The binder covers a mostly helical surface of the Achromobacter phage tail assembly chaperone protein (E, or 41 or 14). Aromatic and aliphatic side chains make up much of this patch, alongside several charged residues and short stretches of loop. The effects reported here, structures and outcomes alike, come from a structural model and are plausible but untested by experiment.

Target sequence: MLDSSFFVSGGVQPRDVELSDGKKHRLYFKEYSGAAFTQYALAIRSKDLKEKAVGMAILIAASLCEADGSEAITFERACELKPEVMQAIFAKVMEVNGVKKEGEGEKNA

Starting binder sequence: VNVSSLSEEGRKRALLEQARANFQRAATLLKEVLQDYAELLRERAEAEKSGEGVSEELERQIKNAKEDVGMARLFYTAYRARYLERAQ

Predicted complex (target, then binder):
Amino acid sequence: MLDSSFFVSGGVQPRDVELSDGKKHRLYFKEYSGAAFTQYALAIRSKDLKEKAVGMAILIAASLCEADGSEAITFERACELKPEVMQAIFAKVMEVNGVKKEGEGEKNA
Amino acid sequence: VNVSSLSEEGRKRALLEQARANFQRAATLLKEVLQDYAELLRERAEAEKSGEGVSEELERQIKNAKEDVGMARLFYTAYRARYLERAQ
């Protein structure tokens, strides 16, 4: 019987993310659920700017993971991310989930 | 009845239904944020016509609504493409 460690963890994808410290961090991402996207859609329609930032945190918590696909960050901790860090990670969430082309908007050019 | 065969077809159907639901959510979101944006533009036009001037808060709301439209369009485009691909 093959151990689950011999299989690719259902769409877990590594990305190197350059954060505000100027360093590249190896982070792992998976596809978020339709439920997470629904919550995001509700949050970004809010007239309260704080609730719009919550929308990014929802998708980050649902997509950012460990290499084996387990939870890497809670929603509450994702809400505490510095704005620049949250935006950089969210850009990768969109890439992995097929919303944005890979490398689009990258600053290394 | 072949349980393996039913499971495969059931999984394919579930994936297609998931893609359809995501596309429908993205389409609804885009429609709603476009309506919100259009309403704010009407408010600005009314303020300009009346001579009252446009408040800083209204301009901020318009900028944020425009950004929301841009984001909603990215999700709509991606999920429409994914749904159409899976529906082939």

The 88-residue minibinder meets the target with two helices. Each trial mutates the best binder so far, the incumbent, and is compared with it. Mutations carry forward only when the variant becomes the incumbent.

## Trial 1: M71V/L74M/R82L

All three mutations lie in helix 2, where Met71 rests against target Phe90 and Met94, Leu74 grazes target Val99, and Arg82 hydrogen-bonds to the backbone of target Asn97. Predicted affinity decreases, and the variant cannot be placed reliably on the target. A short, branched valine may fail to reach the hydrophobic pair, and a leucine side chain cannot donate a hydrogen bond, but the effects are not separable.

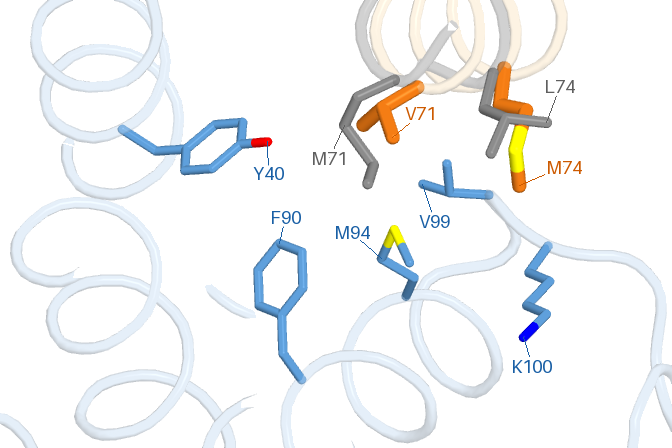
L74M and M71V near target Tyr40, Phe90, Met94 and Val99, with old side chains in gray, new ones in orange and target residues in blue. Only one of the repeated predictions is pictured each time, with dashes for its possible hydrogen bonds; the text counts only contacts that most of the models share.

## Trial 2: E32L/F75I/R82G

Glu32 in helix 1 forms a salt bridge with target Arg45. In helix 2, Phe75 sits among target Phe37, Tyr40, Leu59 and Val99, while Arg82 bonds to the target backbone. Together the mutations cause a large decrease in predicted affinity, leaving no dependable pose. Isoleucine probably fills the aromatic ring's space poorly and glycine may loosen the helix, though neither can be singled out.

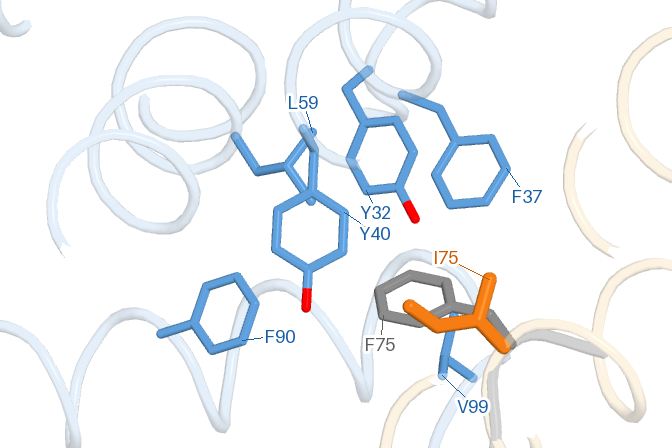
F75I, with the variant laid onto the incumbent's pose, among target Phe37, Tyr40, Leu59 and Val99.

## Trial 3: E32T/D68E/Y79F

Binder Glu32 and Asp68 pair with target Arg45 and Lys52, respectively. Tyr79 in helix 2 hydrogen-bonds to target Tyr32 and contacts target Phe37 and Val99. Predicted affinity decreases sharply, and the new contacts are uncertain. Phenylalanine lacks the hydroxyl needed for that hydrogen bond, which is one possible cause, but the changes to the two acidic residues could also contribute.

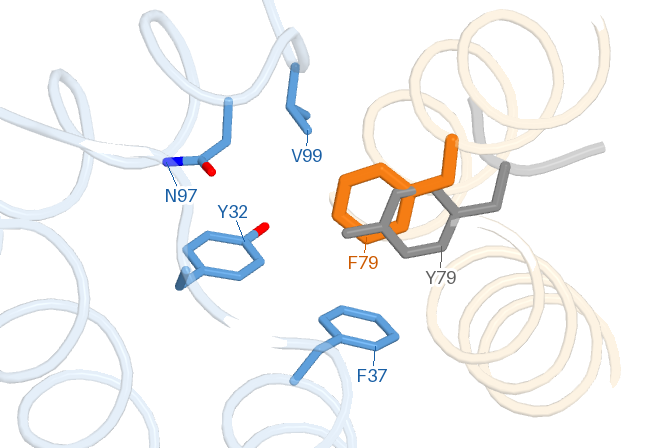
Y79F beside target Tyr32, Phe37, Asn97 and Val99.

## Trial 4: Y79M

Only binder Tyr79, the hydrogen-bond partner of target Tyr32, is replaced. The result is a large decrease in predicted affinity, with no well-defined complex. Methionine is hydrophobic but has neither ring nor hydroxyl, suggesting that nonpolar character alone is insufficient here.

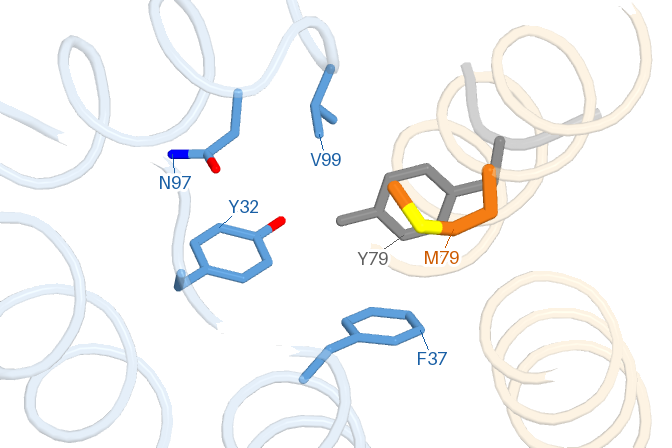
Y79M, superimposed on the incumbent's pose, near target Tyr32, Phe37 and Val99.

## Trial 5: L29S

Leu29 in helix 1 lies against target Ala41, Ile44 and Arg45. With serine in its place, predicted affinity decreases and the binder's position becomes uncertain. A small polar side chain probably cannot cover this largely nonpolar stretch of target helix.

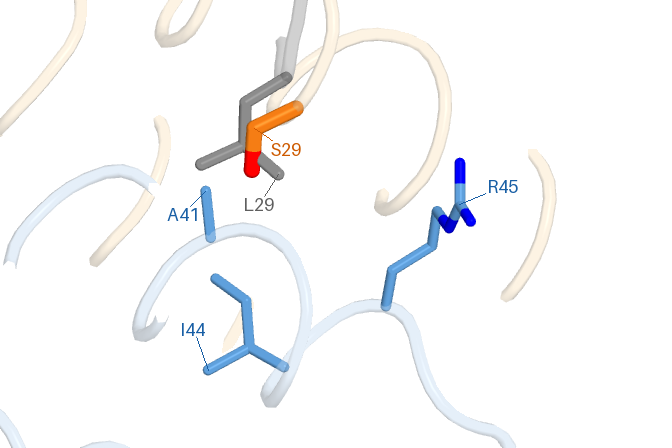
L29S opposite target Ala41, Ile44 and Arg45.

## Trial 6: A26L

Ala26, about a turn from Leu29 on the same binder helix, touches target Phe37. Predicted affinity decreases steeply. No trustworthy pose is available, but a site where a methyl group already meets the target's ring may have no room for leucine.

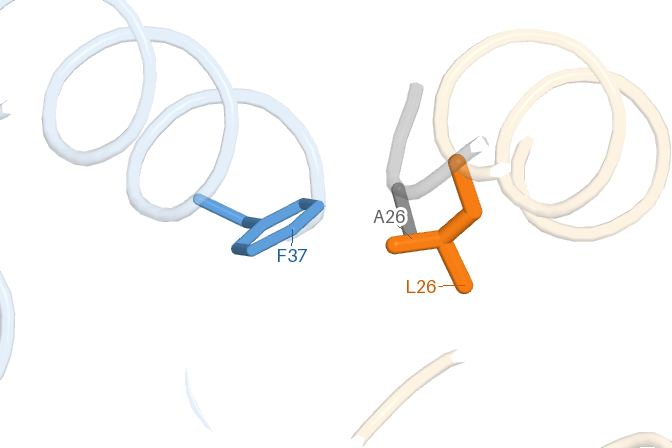
A26L, laid onto the incumbent's pose, next to target Phe37.

## Trial 7: A78L

Ala78 in helix 2 contacts Val99 in a target loop. Leucine brings a large decrease in predicted affinity, and the model settles on no reliable arrangement. Crowding is the likely reason, since alanine may let the helix approach the loop more closely than a bulky residue can.

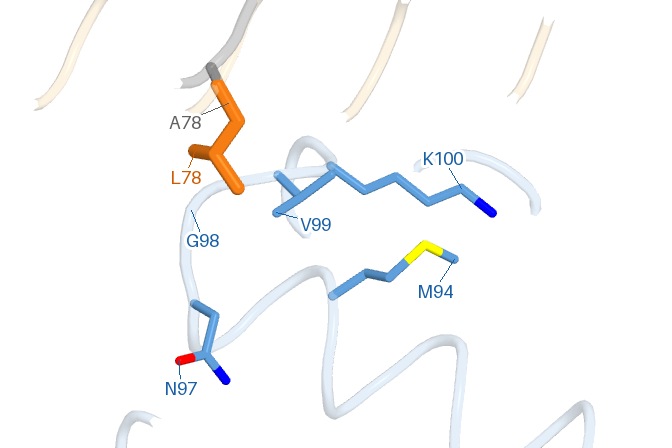
A78L, overlaid on the incumbent's pose, beside target Met94, Asn97, Gly98, Val99 and Lys100.

## Trial 8: D68N

Asp68 in helix 2, which forms a salt bridge with target Lys52, becomes its neutral amide counterpart. Predicted affinity increases greatly, and this variant becomes the incumbent.

Binder Asn68 now lies against target Ile44 and hydrogen-bonds to its backbone. Binder Glu67 takes over the salt bridge with target Lys52, while binder Phe75 loses contact with target Leu59. Unlike a charged carboxylate, an amide can donate a hydrogen bond to a backbone carbonyl, and it costs less to remove from water. The gain plausibly comes from adding this anchor while the target lysine stays paired.

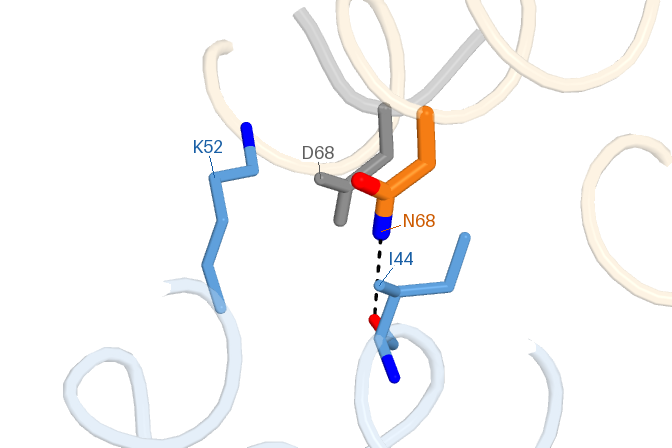
D68N with target Ile44 and Lys52.

## Trial 9: L29F/E32L/F75M

Binder Leu29 covers target Ala41, Ile44 and Arg45, binder Glu32 pairs with that arginine, and binder Phe75 meets target Phe37, Tyr40 and Val99. Relative to the new incumbent, predicted affinity decreases markedly, and no credible pose emerges. Two hydrophobic contacts change shape at once, one gaining a ring and the other losing one. Either could spoil the fit, though the trial isolates no mutation.

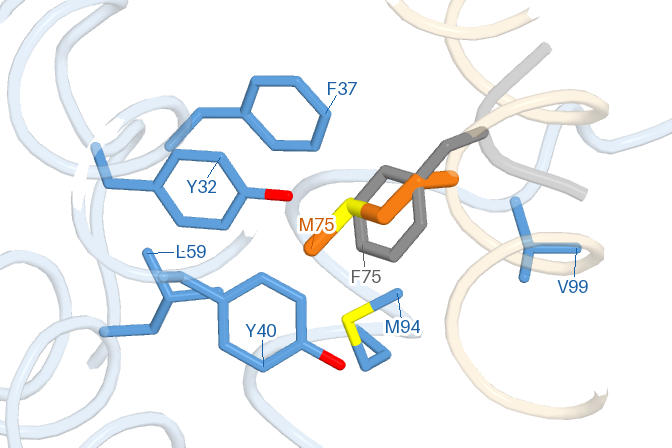
F75M among target Phe37, Tyr40, Leu59, Met94 and Val99.

## Trial 10: L29P/E43R/N68M

Binder Leu29 and Asn68 both contact target Ile44, whereas Glu43 in helix 1 has no consistent partner on the target. A large decrease in predicted affinity follows, with the interface unresolved. Proline tends to break helices and methionine cannot reproduce the amide's hydrogen bond, so both are plausible contributors.

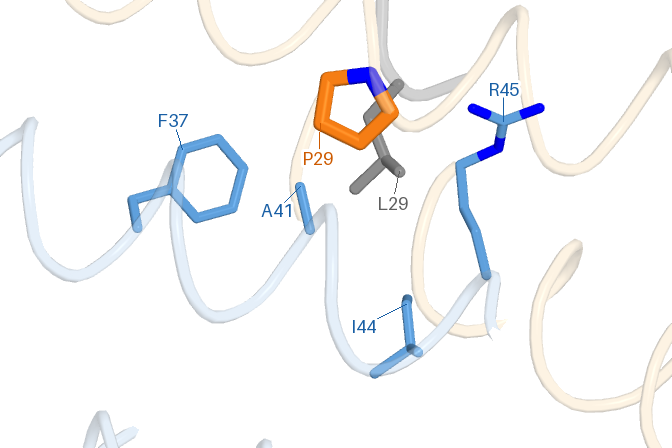
L29P, placed on the incumbent's pose, facing target Phe37, Ala41, Ile44 and Arg45.

## Trial 11: R60A

Arg60 in helix 2 only brushes target Leu49. Predicted affinity increases, so R60A joins D68N in the incumbent. Binder Ala60 makes the same marginal contact, and the contacts therefore do not explain the gain. Removing a positive charge near a basic part of the target might help, but this is conjecture.

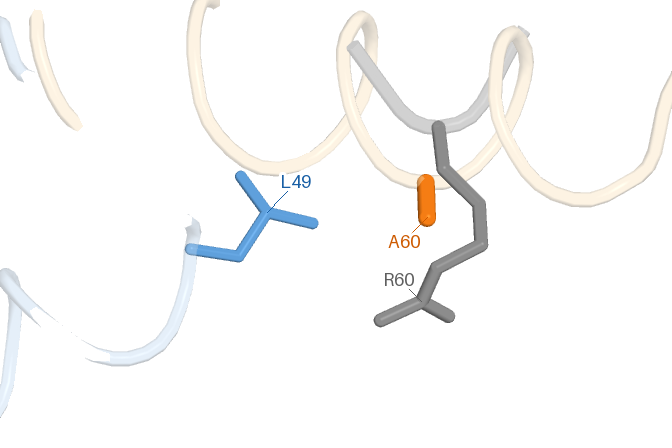
R60A near target Leu49.

## Trial 12: E8S/M71A/R73F

Of these binder residues, only Met71 engages the target steadily, against target Phe90 and Met94. Glu8 in helix 1 and Arg73 in helix 2 make no lasting contact. Predicted affinity decreases strongly, and the pose is unreliable. Lost hydrophobic packing at position 71 is the simplest reading, although the other mutations could affect the binder's own fold.

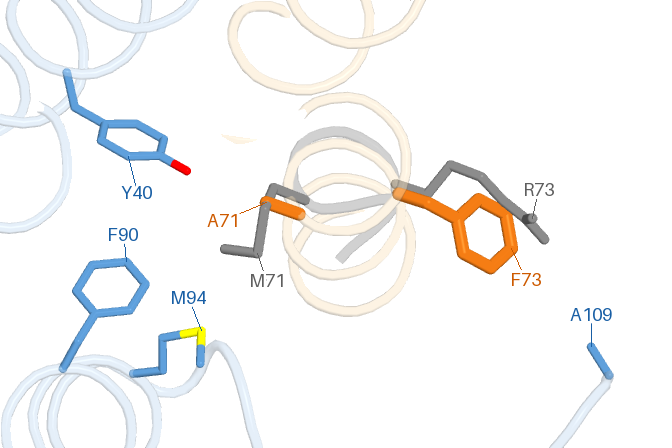
M71A and R73F with target Tyr40, Phe90 and Met94.

## Trial 13: Q18K/E32L/R82K

Gln18 in helix 1 has no persistent target contact, binder Glu32 pairs with target Arg45, and binder Arg82 bonds to the backbone of target Asn97. The combination increases predicted affinity, and all three mutations enter the incumbent.

Binder Lys18 forms a new salt bridge with target Glu31. Binder Leu32 still lies along target Arg45, without the charge pairing, and binder Lys82 preserves the backbone bond. Elsewhere, binder Arg25 loses its hydrogen bond to target Thr38, and binder Ala26 and Tyr79 lose their packing against target Phe37. The new salt bridge may outweigh these losses, but the gain belongs to the set. E32L is evidently tolerable in this context, which hints that its companions mattered more in trials 2 and 9.

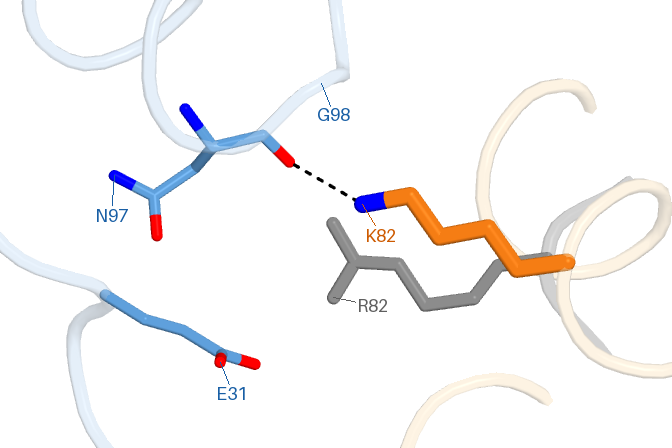
R82K with target Glu31, Asn97 and Gly98.

## Trial 14: M71F

Binder Met71, seated against target Phe90 and Met94, becomes aromatic. Predicted affinity decreases. Binder Phe71 keeps both partners and also reaches target Met56, but binder Val33 loses contact with target Arg45. The rigid ring may shift the binder where flexible methionine adapts, so an added local contact need not improve the whole interface.

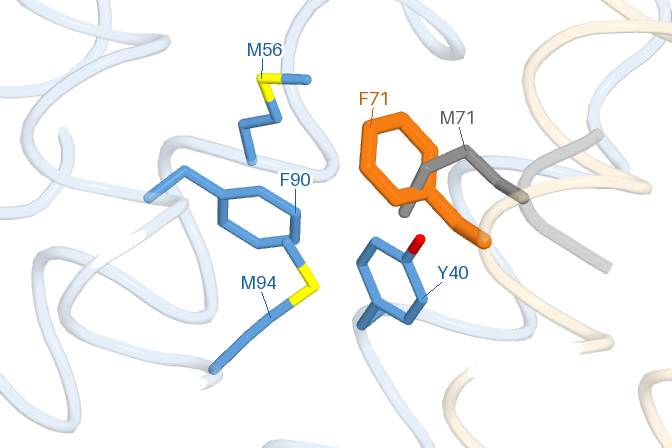
M71F among target Tyr40, Met56, Phe90 and Met94.

## Trial 15: L32Q

Binder Leu32 rests along target Arg45. With glutamine there, predicted affinity is essentially unchanged, and the incumbent keeps leucine. Binder Gln32 makes the same contact, and binder Gln61 gains a hydrogen bond to the backbone of target Lys47 without evident net benefit. Arginine has both an aliphatic stem and a polar tip, which may be why either neighbor serves.

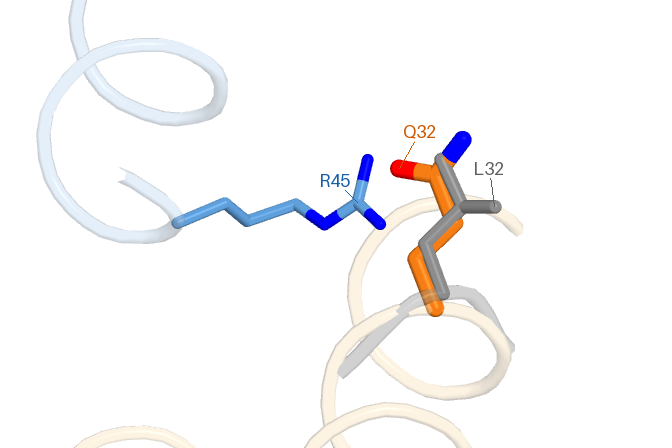
L32Q alongside target Arg45.

## Trial 16: K82H

Binder Lys82 donates a hydrogen bond to the backbone of target Asn97. Histidine greatly decreases predicted affinity and leaves the binding geometry undetermined. Arginine and lysine, which both make this bond, are long, flexible and positive. The shorter, mostly neutral histidine may be unable to reach or align with the same backbone group.

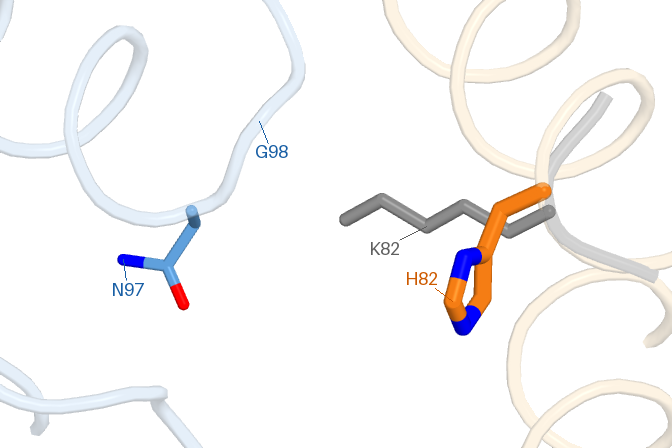
K82H, superimposed on the incumbent's pose, near target Asn97 and Gly98.

## Trial 17: L29W/N68M/Y79N

In the incumbent, Leu29 contacts target Phe37, Ala41, Ile44 and Arg45, Asn68 bonds to the backbone of target Ile44, and Tyr79 bonds to target Tyr32. Predicted affinity decreases by a wide margin, and the model offers no dependable complex. Tryptophan may be too bulky, methionine lacks the amide, and asparagine is probably too short to replace tyrosine. Their individual shares are unknown.

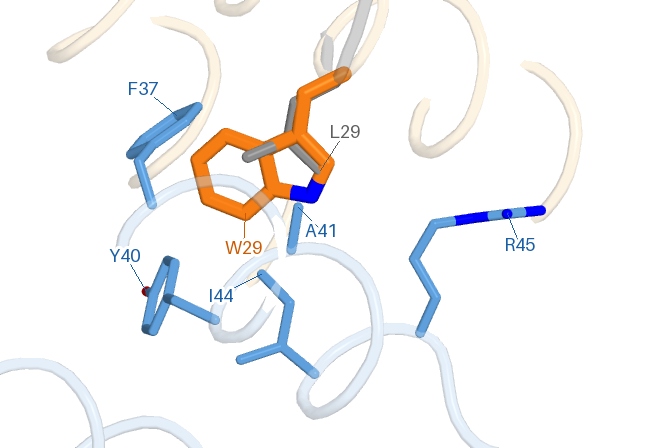
L29W, laid onto the incumbent's pose, against target Phe37, Tyr40, Ala41, Ile44 and Arg45.

## The best design and the target's preferences

The best design is the variant from trial 13, carrying Q18K/E32L/R60A/D68N/R82K. Its predicted affinity is far higher than that of the starting binder, and its interface is modelled with confidence.

Final binder sequence: VNVSSLSEEGRKRALLEKARANFQRAATLLKLVLQDYAELLRERAEAEKSGEGVSEELEAQIKNAKENVGMARLFYTAYRAKYLERAQ

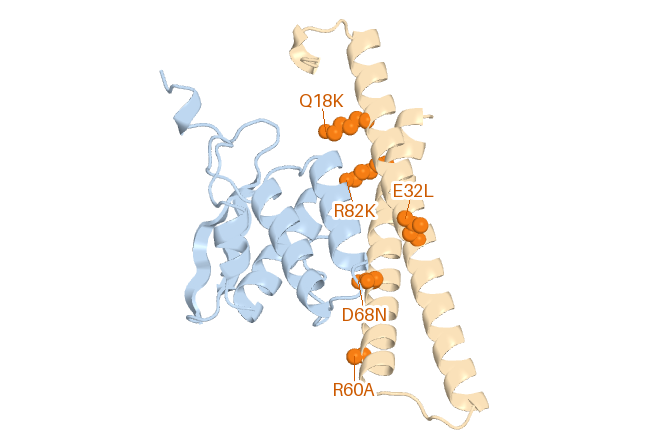
The whole final complex, with the target in pale blue, the binder in pale orange and side chains that differ from the start as orange spheres.

The predictions favor a closely fitted hydrophobic center. Binder Leu29 covers target Phe37, Ala41, Ile44 and Arg45, and flexible binder Met71 meets target Phe90 and Met94. Binder Phe75 fits among target Phe37, Tyr40, Met94 and Val99, although it is varied only alongside other mutations. At binder positions 26 and 78, alanine is much preferred to leucine.

Around this center, the predictions favor polar side chains of suitable reach: asparagine at binder position 68 for the backbone of target Ile44, tyrosine at 79 for target Tyr32, and lysine or arginine at 82 for the backbone of target Asn97. Binder Lys18, Asp36 and Glu67 complement target Glu31, Arg45 and Lys52, respectively, though none is tested alone. Binder position 32 accepts leucine or glutamine, and position 60 does better with alanine than arginine. The binder changes that the model disfavors on their own are added bulk at 26 or 78, a small polar residue at 29, aspartate in place of asparagine at 68, phenylalanine at 71, methionine at 79 and histidine at 82.